# Editing a minibinder against an Aeromonas head decoration protein

The target was a head decoration protein from Aeromonas.

Target sequence: MKLGTQQKTRTDVMQYCIDGQFAVKTIELPSALTADLKAGDCIDPATGALLTGTATEVAVVADLTLKGSKTVIVFNKHVILFKNSLTAASGAGVTKAIELIEADPFIQFSK

Starting binder sequence: MSIYEKLEQILNEVTKDLPTKNEKEIEEKLKEKFKEVIDEAGKDPDAARIVQKTYQKAKRFIKKYFE

Backbone model:
Amino acid sequence: MKLGTQQKTRTDVMQYCIDGQFAVKTIELPSALTADLKAGDCIDPATGALLTGTATEVAVVADLTLKGSKTVIVFNKHVILFKNSLTAASGAGVTKAIELIEADPFIQFSK
Amino acid sequence: MSIYEKLEQILNEVTKDLPTKNEKEIEEKLKEKFKEVIDEAGKDPDAARIVQKTYQKAKRFIKKYFE
Repeated sequence: MKLGTQQKTRTDVMQYCIDGQFAVKTIELPSALTADLKAGDCIDPATGALLTGTATEVAVVADLTLKGSKTVIVFNKHVILFKNSLTAASGAGVTKAIELIEADPFIQFSK
Repeated sequence: MSIYEKLEQILNEVTKDLPTKNEKEIEEKLKEKFKEVIDEAGKDPDAARIVQKTYQKAKRFIKKYFE
């Protein structure tokens, strides 16, 4: 029973993008992921760890990324995201993610 | 510079004003920037299609932002 409910897709998180060429980018991690990441996971881009309330940077995972991967596809520019689709290490991590993304002029939230 | 690089530069330039300018100002700047690139791309039909598609999607993006 591991179906569906764990597998958010990009469109569950992204309302709109101007062009897929700009909407996502691949980041490289220093170490392989120790757990799966799903669309909407807010991570520290330096490590791939789920965001906490003390974070200073954020990336939002765009696509399912399996444990063992050293690369993650994340949202980049000219996208509108659903604020309520974001997840993190904690509620404080989600709050911090929203704060950091609202400061980014190239990523927008839906109303 | 590739067509996608030019479009990214234009979109960055236009959309960074979203928090501080009204929809009309943003749309007028978008139109001006895209007119320049459309004229330049018009000699290559594939580039022209990409530019026109991107312009229409950018207009919709701006409209969604200001809803």

All structures and effects on binding described here were computed, and none was measured.

Round 1. Y4A was predicted to impair binding. In the starting design, Tyr4 on the binder's first helix lay against target Gln21. The alanine variant could not be placed on the target with confidence, so its contacts were unknown, but a methyl group presumably could not cover the surface that the ring had. The starting design remained the incumbent, the best design so far.

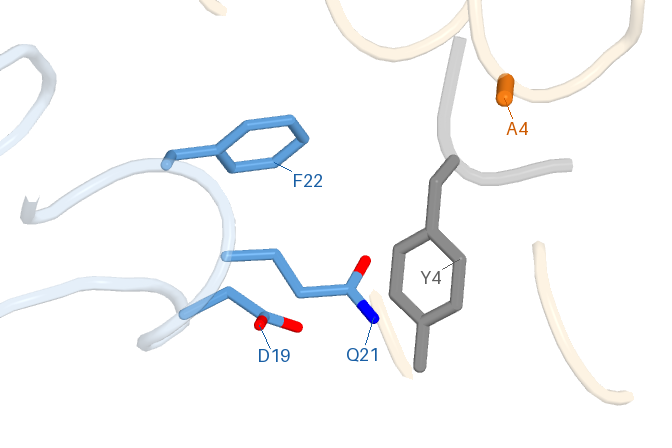
Y4A near target Asp19, Gln21 and Phe22, with the old side chain in gray, the new one in orange and target residues in blue. Each close-up shows one of several predicted models, with close polar atoms joined by dashes; a bond that most other predictions lack is treated as absent in the text.

Round 2. E67Q left predicted binding about the same. Glu67, at the binder's C-terminus, only grazed target Lys111, and glutamine did likewise. The negative charge apparently mattered little in so loose a contact, and the edit was not kept.

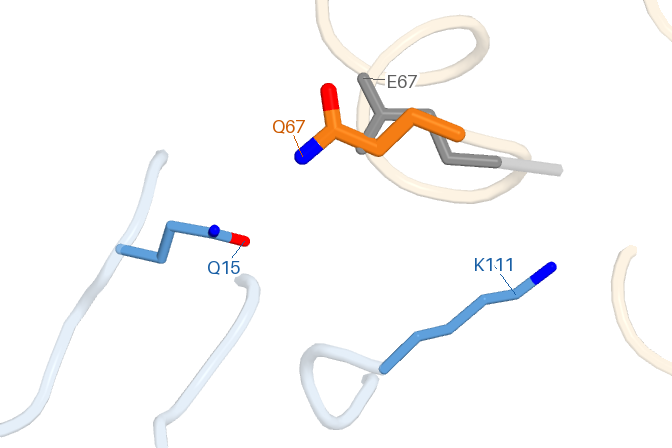
E67Q with target Gln15 and Lys111.

Round 3. With L7Y, binding was predicted to weaken. Leu7, on the binder's first helix, had made only a glancing contact with target Phe22. The variant gave no reliable model of the complex, which left the cause open. A larger ring carrying a hydroxyl may have been hard to accommodate there. Leucine stayed.

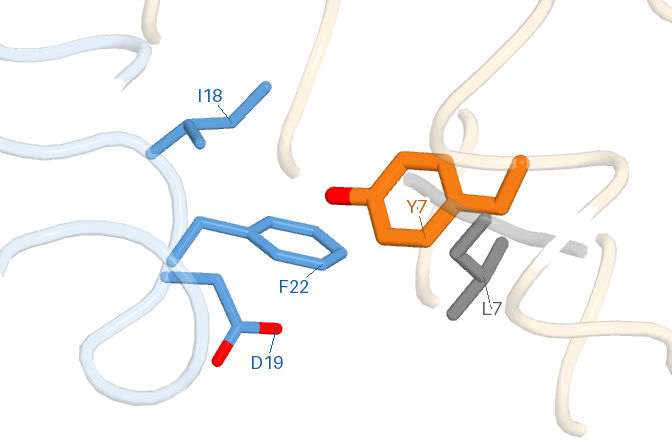
L7Y near target Ile18, Asp19 and Phe22.

Round 4. The combination E8I/R60W/F61V was predicted to impair binding. In the incumbent, Glu8 on the first helix rested against target Phe22 and formed a salt bridge with target Lys77. On the binder's third helix, Arg60 lay along target Tyr16, while Phe61 sat among target Tyr16, Ile18, His78, Val79, Ile80 and Gln108. Removing the charge at position 8 or shrinking the ring at 61 could each have been costly, as could the bulky tryptophan. With no trustworthy placement of the variant and all the edits made together, none could be singled out, and all were dropped.

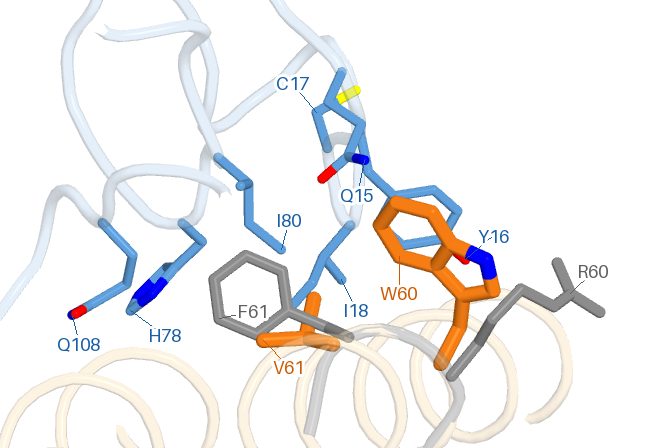
R60W and F61V, with the variant laid onto the earlier design's pose, near target Tyr16, Ile18, His78, Ile80 and Gln108.

Round 5. P19R was predicted to improve binding greatly. Pro19, in the loop after the binder's first helix, had no lasting contact with the target. Arginine reached out to hydrogen-bond with the backbone of target Glu102, Asp104 and Ile107, and also with target Gln108. A guanidinium group on a long side chain is well suited to donating hydrogen bonds to a cluster of backbone carbonyls, and this new anchor probably accounted for the gain. Elsewhere, binder Tyr4, Ala58 and Phe61 picked up contacts with target Phe22, Ile18 and Cys17, respectively, while the backbone of binder Lys57 lost its hydrogen bond to target Tyr16. The variant became the incumbent.

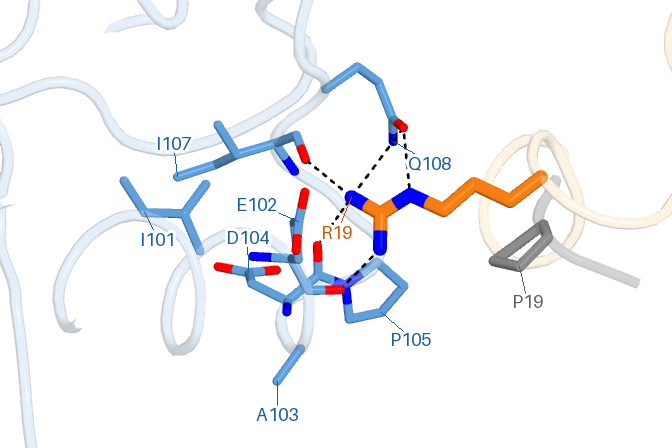
P19R with target Glu102, Asp104, Ile107 and Gln108.

Round 6. T15L was also predicted to improve binding. Thr15, on the binder's first helix, had hydrogen-bonded to target His78 in the starting design, but in the incumbent it merely brushed target His78, Pro105 and Phe106. Leucine settled against the histidine. It seemed that a loosely engaged hydroxyl had been usefully traded for nonpolar contact with the imidazole ring, and leucine is also more at home in a helix than threonine. Although binder Ala58 lost its packing against target Ile18, the edit was carried forward alongside P19R.

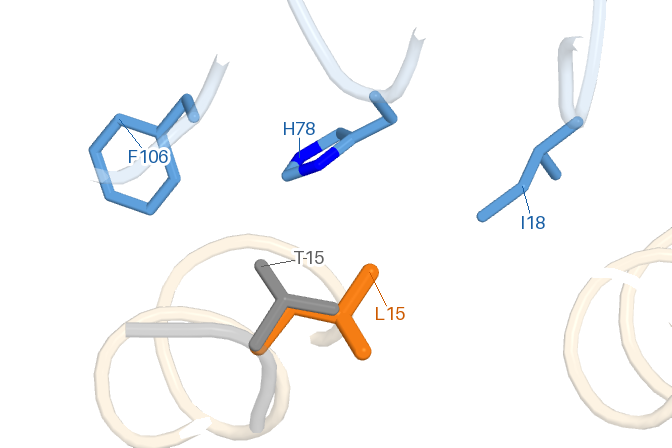
T15L with target Ile18, His78 and Phe106.

Round 7. F61Y made little difference to predicted binding. The tyrosine kept the binder's third helix seated against target Tyr16, Ile18, His78, Val79 and Ile80, exchanged a contact with target Cys17 for one with Gln108, and hydrogen-bonded to the backbone of Val79. Binder Lys57 and Lys64 also gained contacts with target Tyr16. The site evidently had room for a hydroxyl, but the new bond may only have repaid the cost of taking that group out of water. The incumbent kept Phe61.

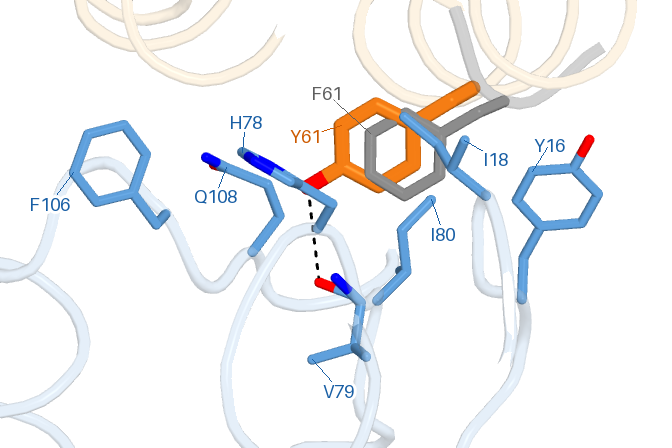
F61Y among target Tyr16, Ile18, His78, Val79, Ile80 and Gln108.

Round 8. L7F/L15I/F66N was predicted to impair binding severely. Binder Phe7 made fuller contact with target Phe22 than leucine had, though binder Tyr4 lost its own contact with that ring. Binder Ile15 still lay against target His78, and Asn66, at the end of the third helix, gave up the marginal contact that phenylalanine had made with target Lys111. These modest shifts did not explain so large a loss. Crowding at position 7, a beta-branched side chain at 15 or the loss of a hydrophobic group at 66 might each have disturbed the binder's own packing. The set was discarded.

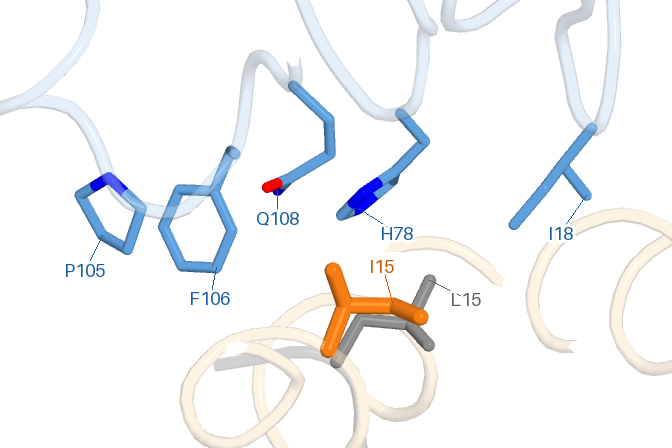
L15I with target Ile18, His78, Pro105, Phe106 and Gln108.

Round 9. Predicted binding was essentially unchanged by T54M. Thr54, on the binder's third helix, had sat just within reach of target Ile18 and Phe22, whereas the longer methionine lay against target Asp19 and Phe22. Binder Lys57 gained a salt bridge with target Asp19 and binder Lys64 met target Tyr16, but binder Tyr4 again came away from target Phe22. Gains and losses may simply have cancelled, and threonine was retained.

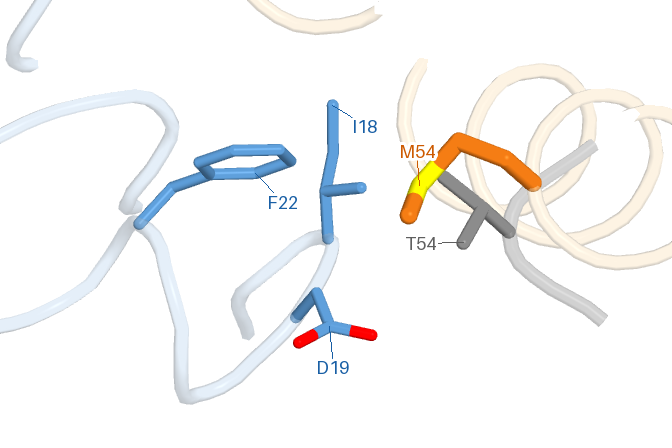
T54M with target Ile18, Asp19 and Phe22.

Round 10. F61S was predicted to impair binding heavily. Serine still touched target Tyr16 and Ile18 and made a hydrogen bond to target Gln108, but it lost the phenyl ring's contacts with target Cys17, His78, Val79 and Ile80. Other contacts shifted too: the salt bridge from binder Glu8 to target Lys77 broke, and binder Leu18 left target Gln108. New contacts from binder Tyr4 to target Asp19 and from binder Lys57 to target Tyr16 did not compensate. Since tyrosine had been tolerated, the likely problem was the missing ring, whose bulk appeared to seat the wider interface. The edit was rejected.

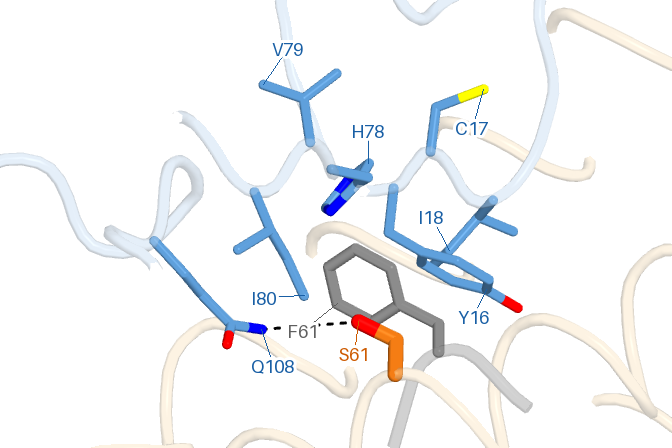
F61S among target Tyr16, Cys17, Ile18, His78, Val79, Ile80 and Gln108.

Round 11. For L15Q, the prediction was a large loss of binding. Where the binder's leucine had simply rested on target His78, glutamine touched both His78 and Phe106 and hydrogen-bonded to His78 and Gln108 of the target. Binder Lys57 regained its backbone bond to target Tyr16, and binder Tyr4 lost target Phe22. The added hydrogen bonds probably failed to pay for burying an amide, which agreed with leucine's earlier advantage over polar threonine. Leu15 stayed.

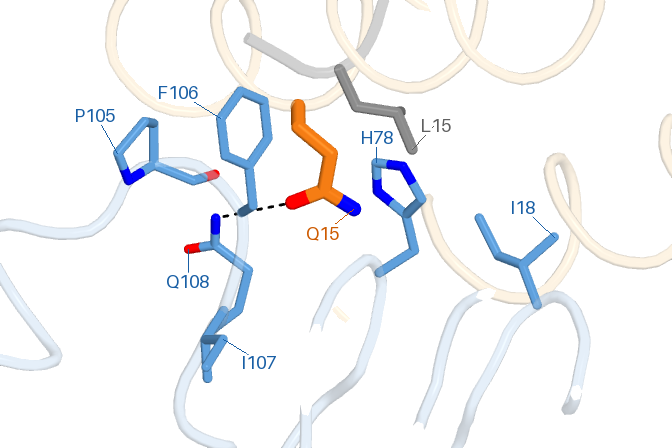
L15Q with target His78, Phe106 and Gln108.

Round 12. A58P was predicted to impair binding sharply. Ala58 had only skimmed target Ile18, and proline pressed more closely against it. However, position 58 lay within the binder's third helix, where proline cannot donate the backbone hydrogen bond that a helix needs. The neighbouring changes were consistent with a distortion: binder Lys57 moved from target Ile18 to a salt bridge with Asp19, and binder Arg60 lost target Tyr16 as binder Lys64 gained it. The contact between binder Tyr4 and target Phe22 also went. Alanine was kept.

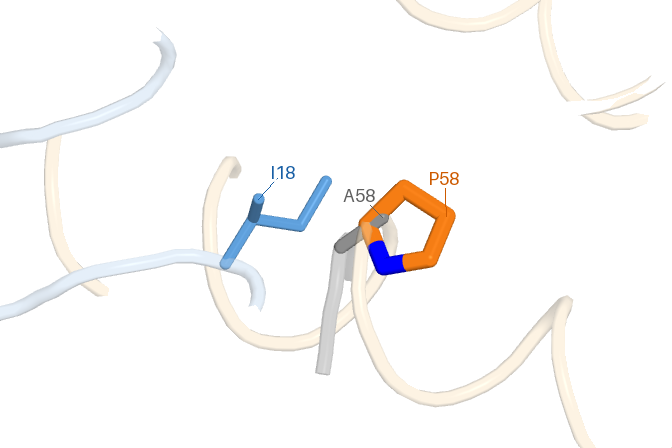
A58P beside target Ile18.

Round 13. K16R had no appreciable effect on predicted binding. Lys16, at the end of the binder's first helix, lay against target Phe106, and arginine did the same, with a small addition elsewhere between binder Lys64 and target Tyr16. Both side chains offer an aliphatic stem and a positive tip to an aromatic ring, which probably made them interchangeable here. The incumbent stood.

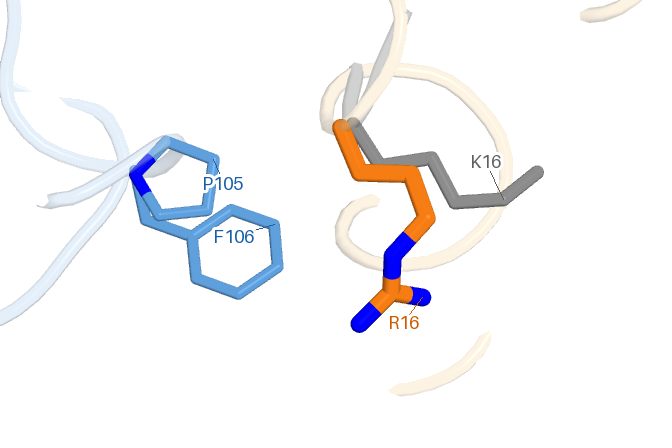
K16R with target Pro105 and Phe106.

Round 14. L18F was predicted to impair binding. Binder Leu18, next to Arg19 in the loop, rested against target Gln108, and phenylalanine kept that contact. Binder Ala58 and Lys64 even gained packing against target Ile18 and Tyr16, respectively, so the contacts did not account for the result. One possibility was that the rigid ring fitted poorly in the loop that presented the arginine. The edit was dropped.

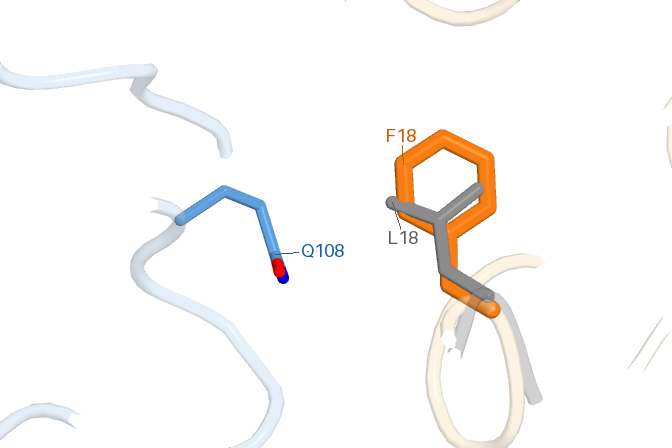
L18F beside target Gln108.

Round 15. F61Y/K64I/Y65F, all on the binder's third helix, was predicted to improve binding. Tyr61 again kept most of the phenylalanine's packing and hydrogen-bonded to the backbone of target Val79. Lys64 had touched target Ile80, whereas Ile64 lay against both Ile80 and Tyr16, a hydrophobic surface that should suit a branched nonpolar side chain. Phe65 preserved the tyrosine's contact with target Gln108, and its backbone formed a hydrogen bond to target Lys111. Binder Lys57 also regained its packing and backbone bond with target Tyr16. Because F61Y alone had been neutral, the gain probably needed one or both of the other edits, but their shares could not be separated. The whole set passed into the new incumbent.

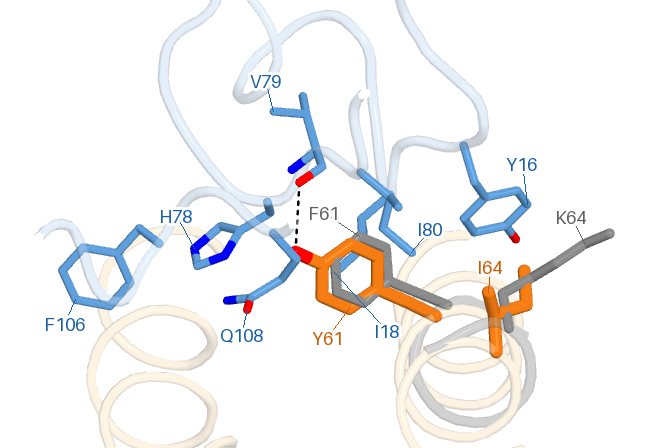
F61Y and K64I with target Tyr16, Ile18, His78, Val79 and Ile80.

Round 16. Y61Q was predicted to weaken binding. The binder's glutamine still reached target Tyr16, Ile18, His78 and Ile80, but it lost Val79 and hydrogen-bonded to the backbone of His78 instead. A flexible amide presumably filled this largely hydrophobic site less well than a flat ring. As with serine, a hydrogen bond did not make up for the aromatic group, and Tyr61 remained.

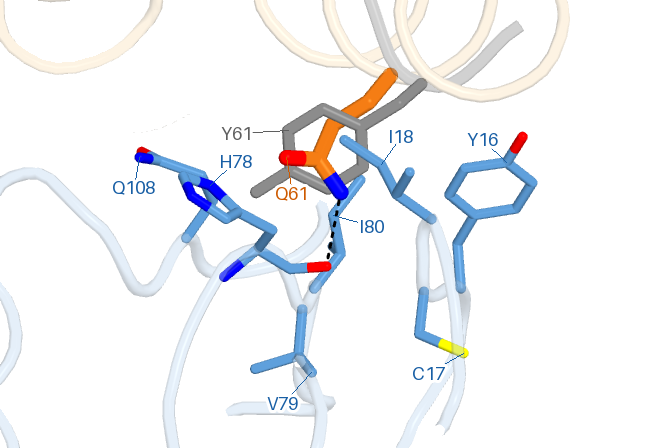
Y61Q among target Tyr16, Ile18, His78, Val79 and Ile80.

Round 17. N12D left predicted binding much as it was. Asn12, on the binder's first helix, hydrogen-bonded to target His78 and touched target Phe106. Aspartate kept both interactions and added packing and a salt bridge with target Lys77, which binder Glu8 also approached more closely. That lysine already had a partner in Glu8, and water competes strongly for surface charges, so another carboxylate may have had little to offer. The edit was not adopted.

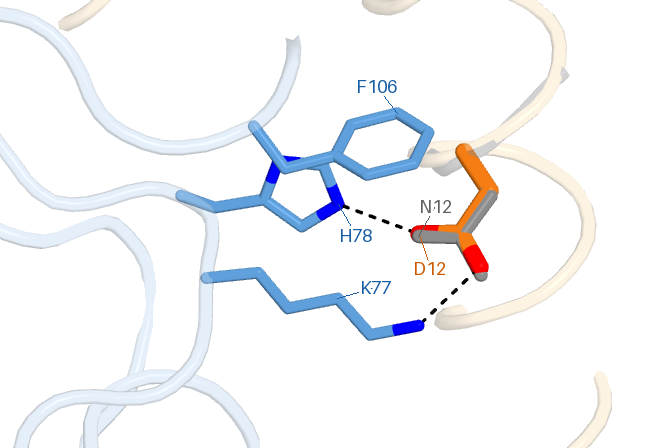
N12D with target Lys77, His78 and Phe106.

Round 18. N12D/K16I/P45L was likewise predicted to leave binding about the same. Binder Asp12 repeated its contacts from the previous round, and binder Ile16 extended the lysine's contact with target Phe106 to include Pro105. Position 45, on the third helix, stayed clear of the target as either proline or leucine. Position 16 therefore seemed not to need a positive charge, although opposing effects among the edits could not be excluded. The incumbent was unchanged.

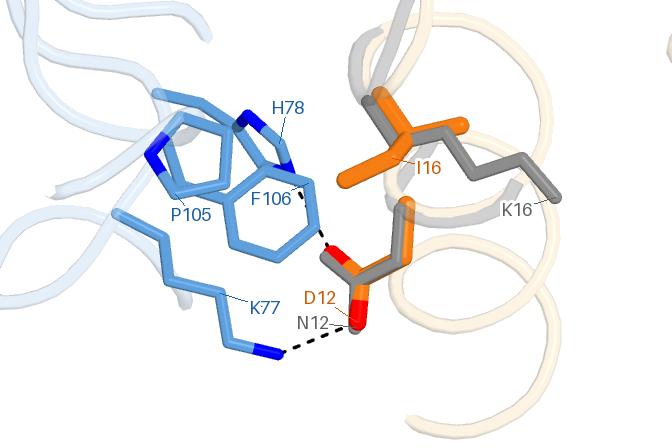
N12D and K16I with target Lys77, His78, Pro105 and Phe106.

The best design overall was the one from round 15, carrying T15L/P19R/F61Y/K64I/Y65F. It was predicted to bind far better than the starting design, and its interface was modelled with confidence.

Final binder sequence: MSIYEKLEQILNEVLKDLRTKNEKEIEEKLKEKFKEVIDEAGKDPDAARIVQKTYQKAKRYIKIFFE

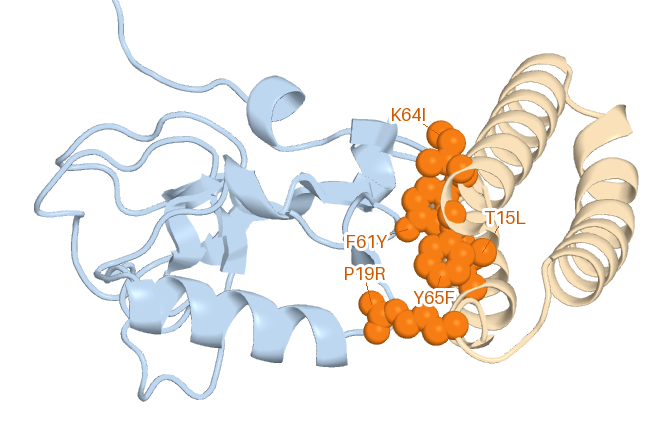
The whole final complex, with the target in pale blue, the binder in pale orange and the side chains that differ from the start as orange spheres.

For this target, the predictions favored an aromatic ring at binder position 61, either phenylalanine or tyrosine, filling the site formed by target Tyr16, Ile18, His78, Val79 and Ile80. They favored arginine at binder position 19, hydrogen-bonding to the target backbone at Glu102, Asp104 and Ile107, and leucine at position 15, against target His78. Tyr4 was preferred to alanine beside target Gln21 and Phe22, and Leu18 to phenylalanine beside target Gln108. Binder Ile64 and Phe65 were favored as part of a set with Tyr61. Binder Glu8, Leu11, Lys57 and Arg60 completed the modelled interface but were never changed on their own, while positions 12, 16, 54 and 67 tolerated the edits tried without gain.

The predictions argued against small or polar replacements for the ring at binder position 61, polar side chains at 15, proline within the third helix, and tyrosine, and possibly other large rings, at 7. Extra hydrogen bonds and salt bridges were not enough by themselves, and were expected to weaken binding when they came at the expense of nonpolar packing at 15 or 61.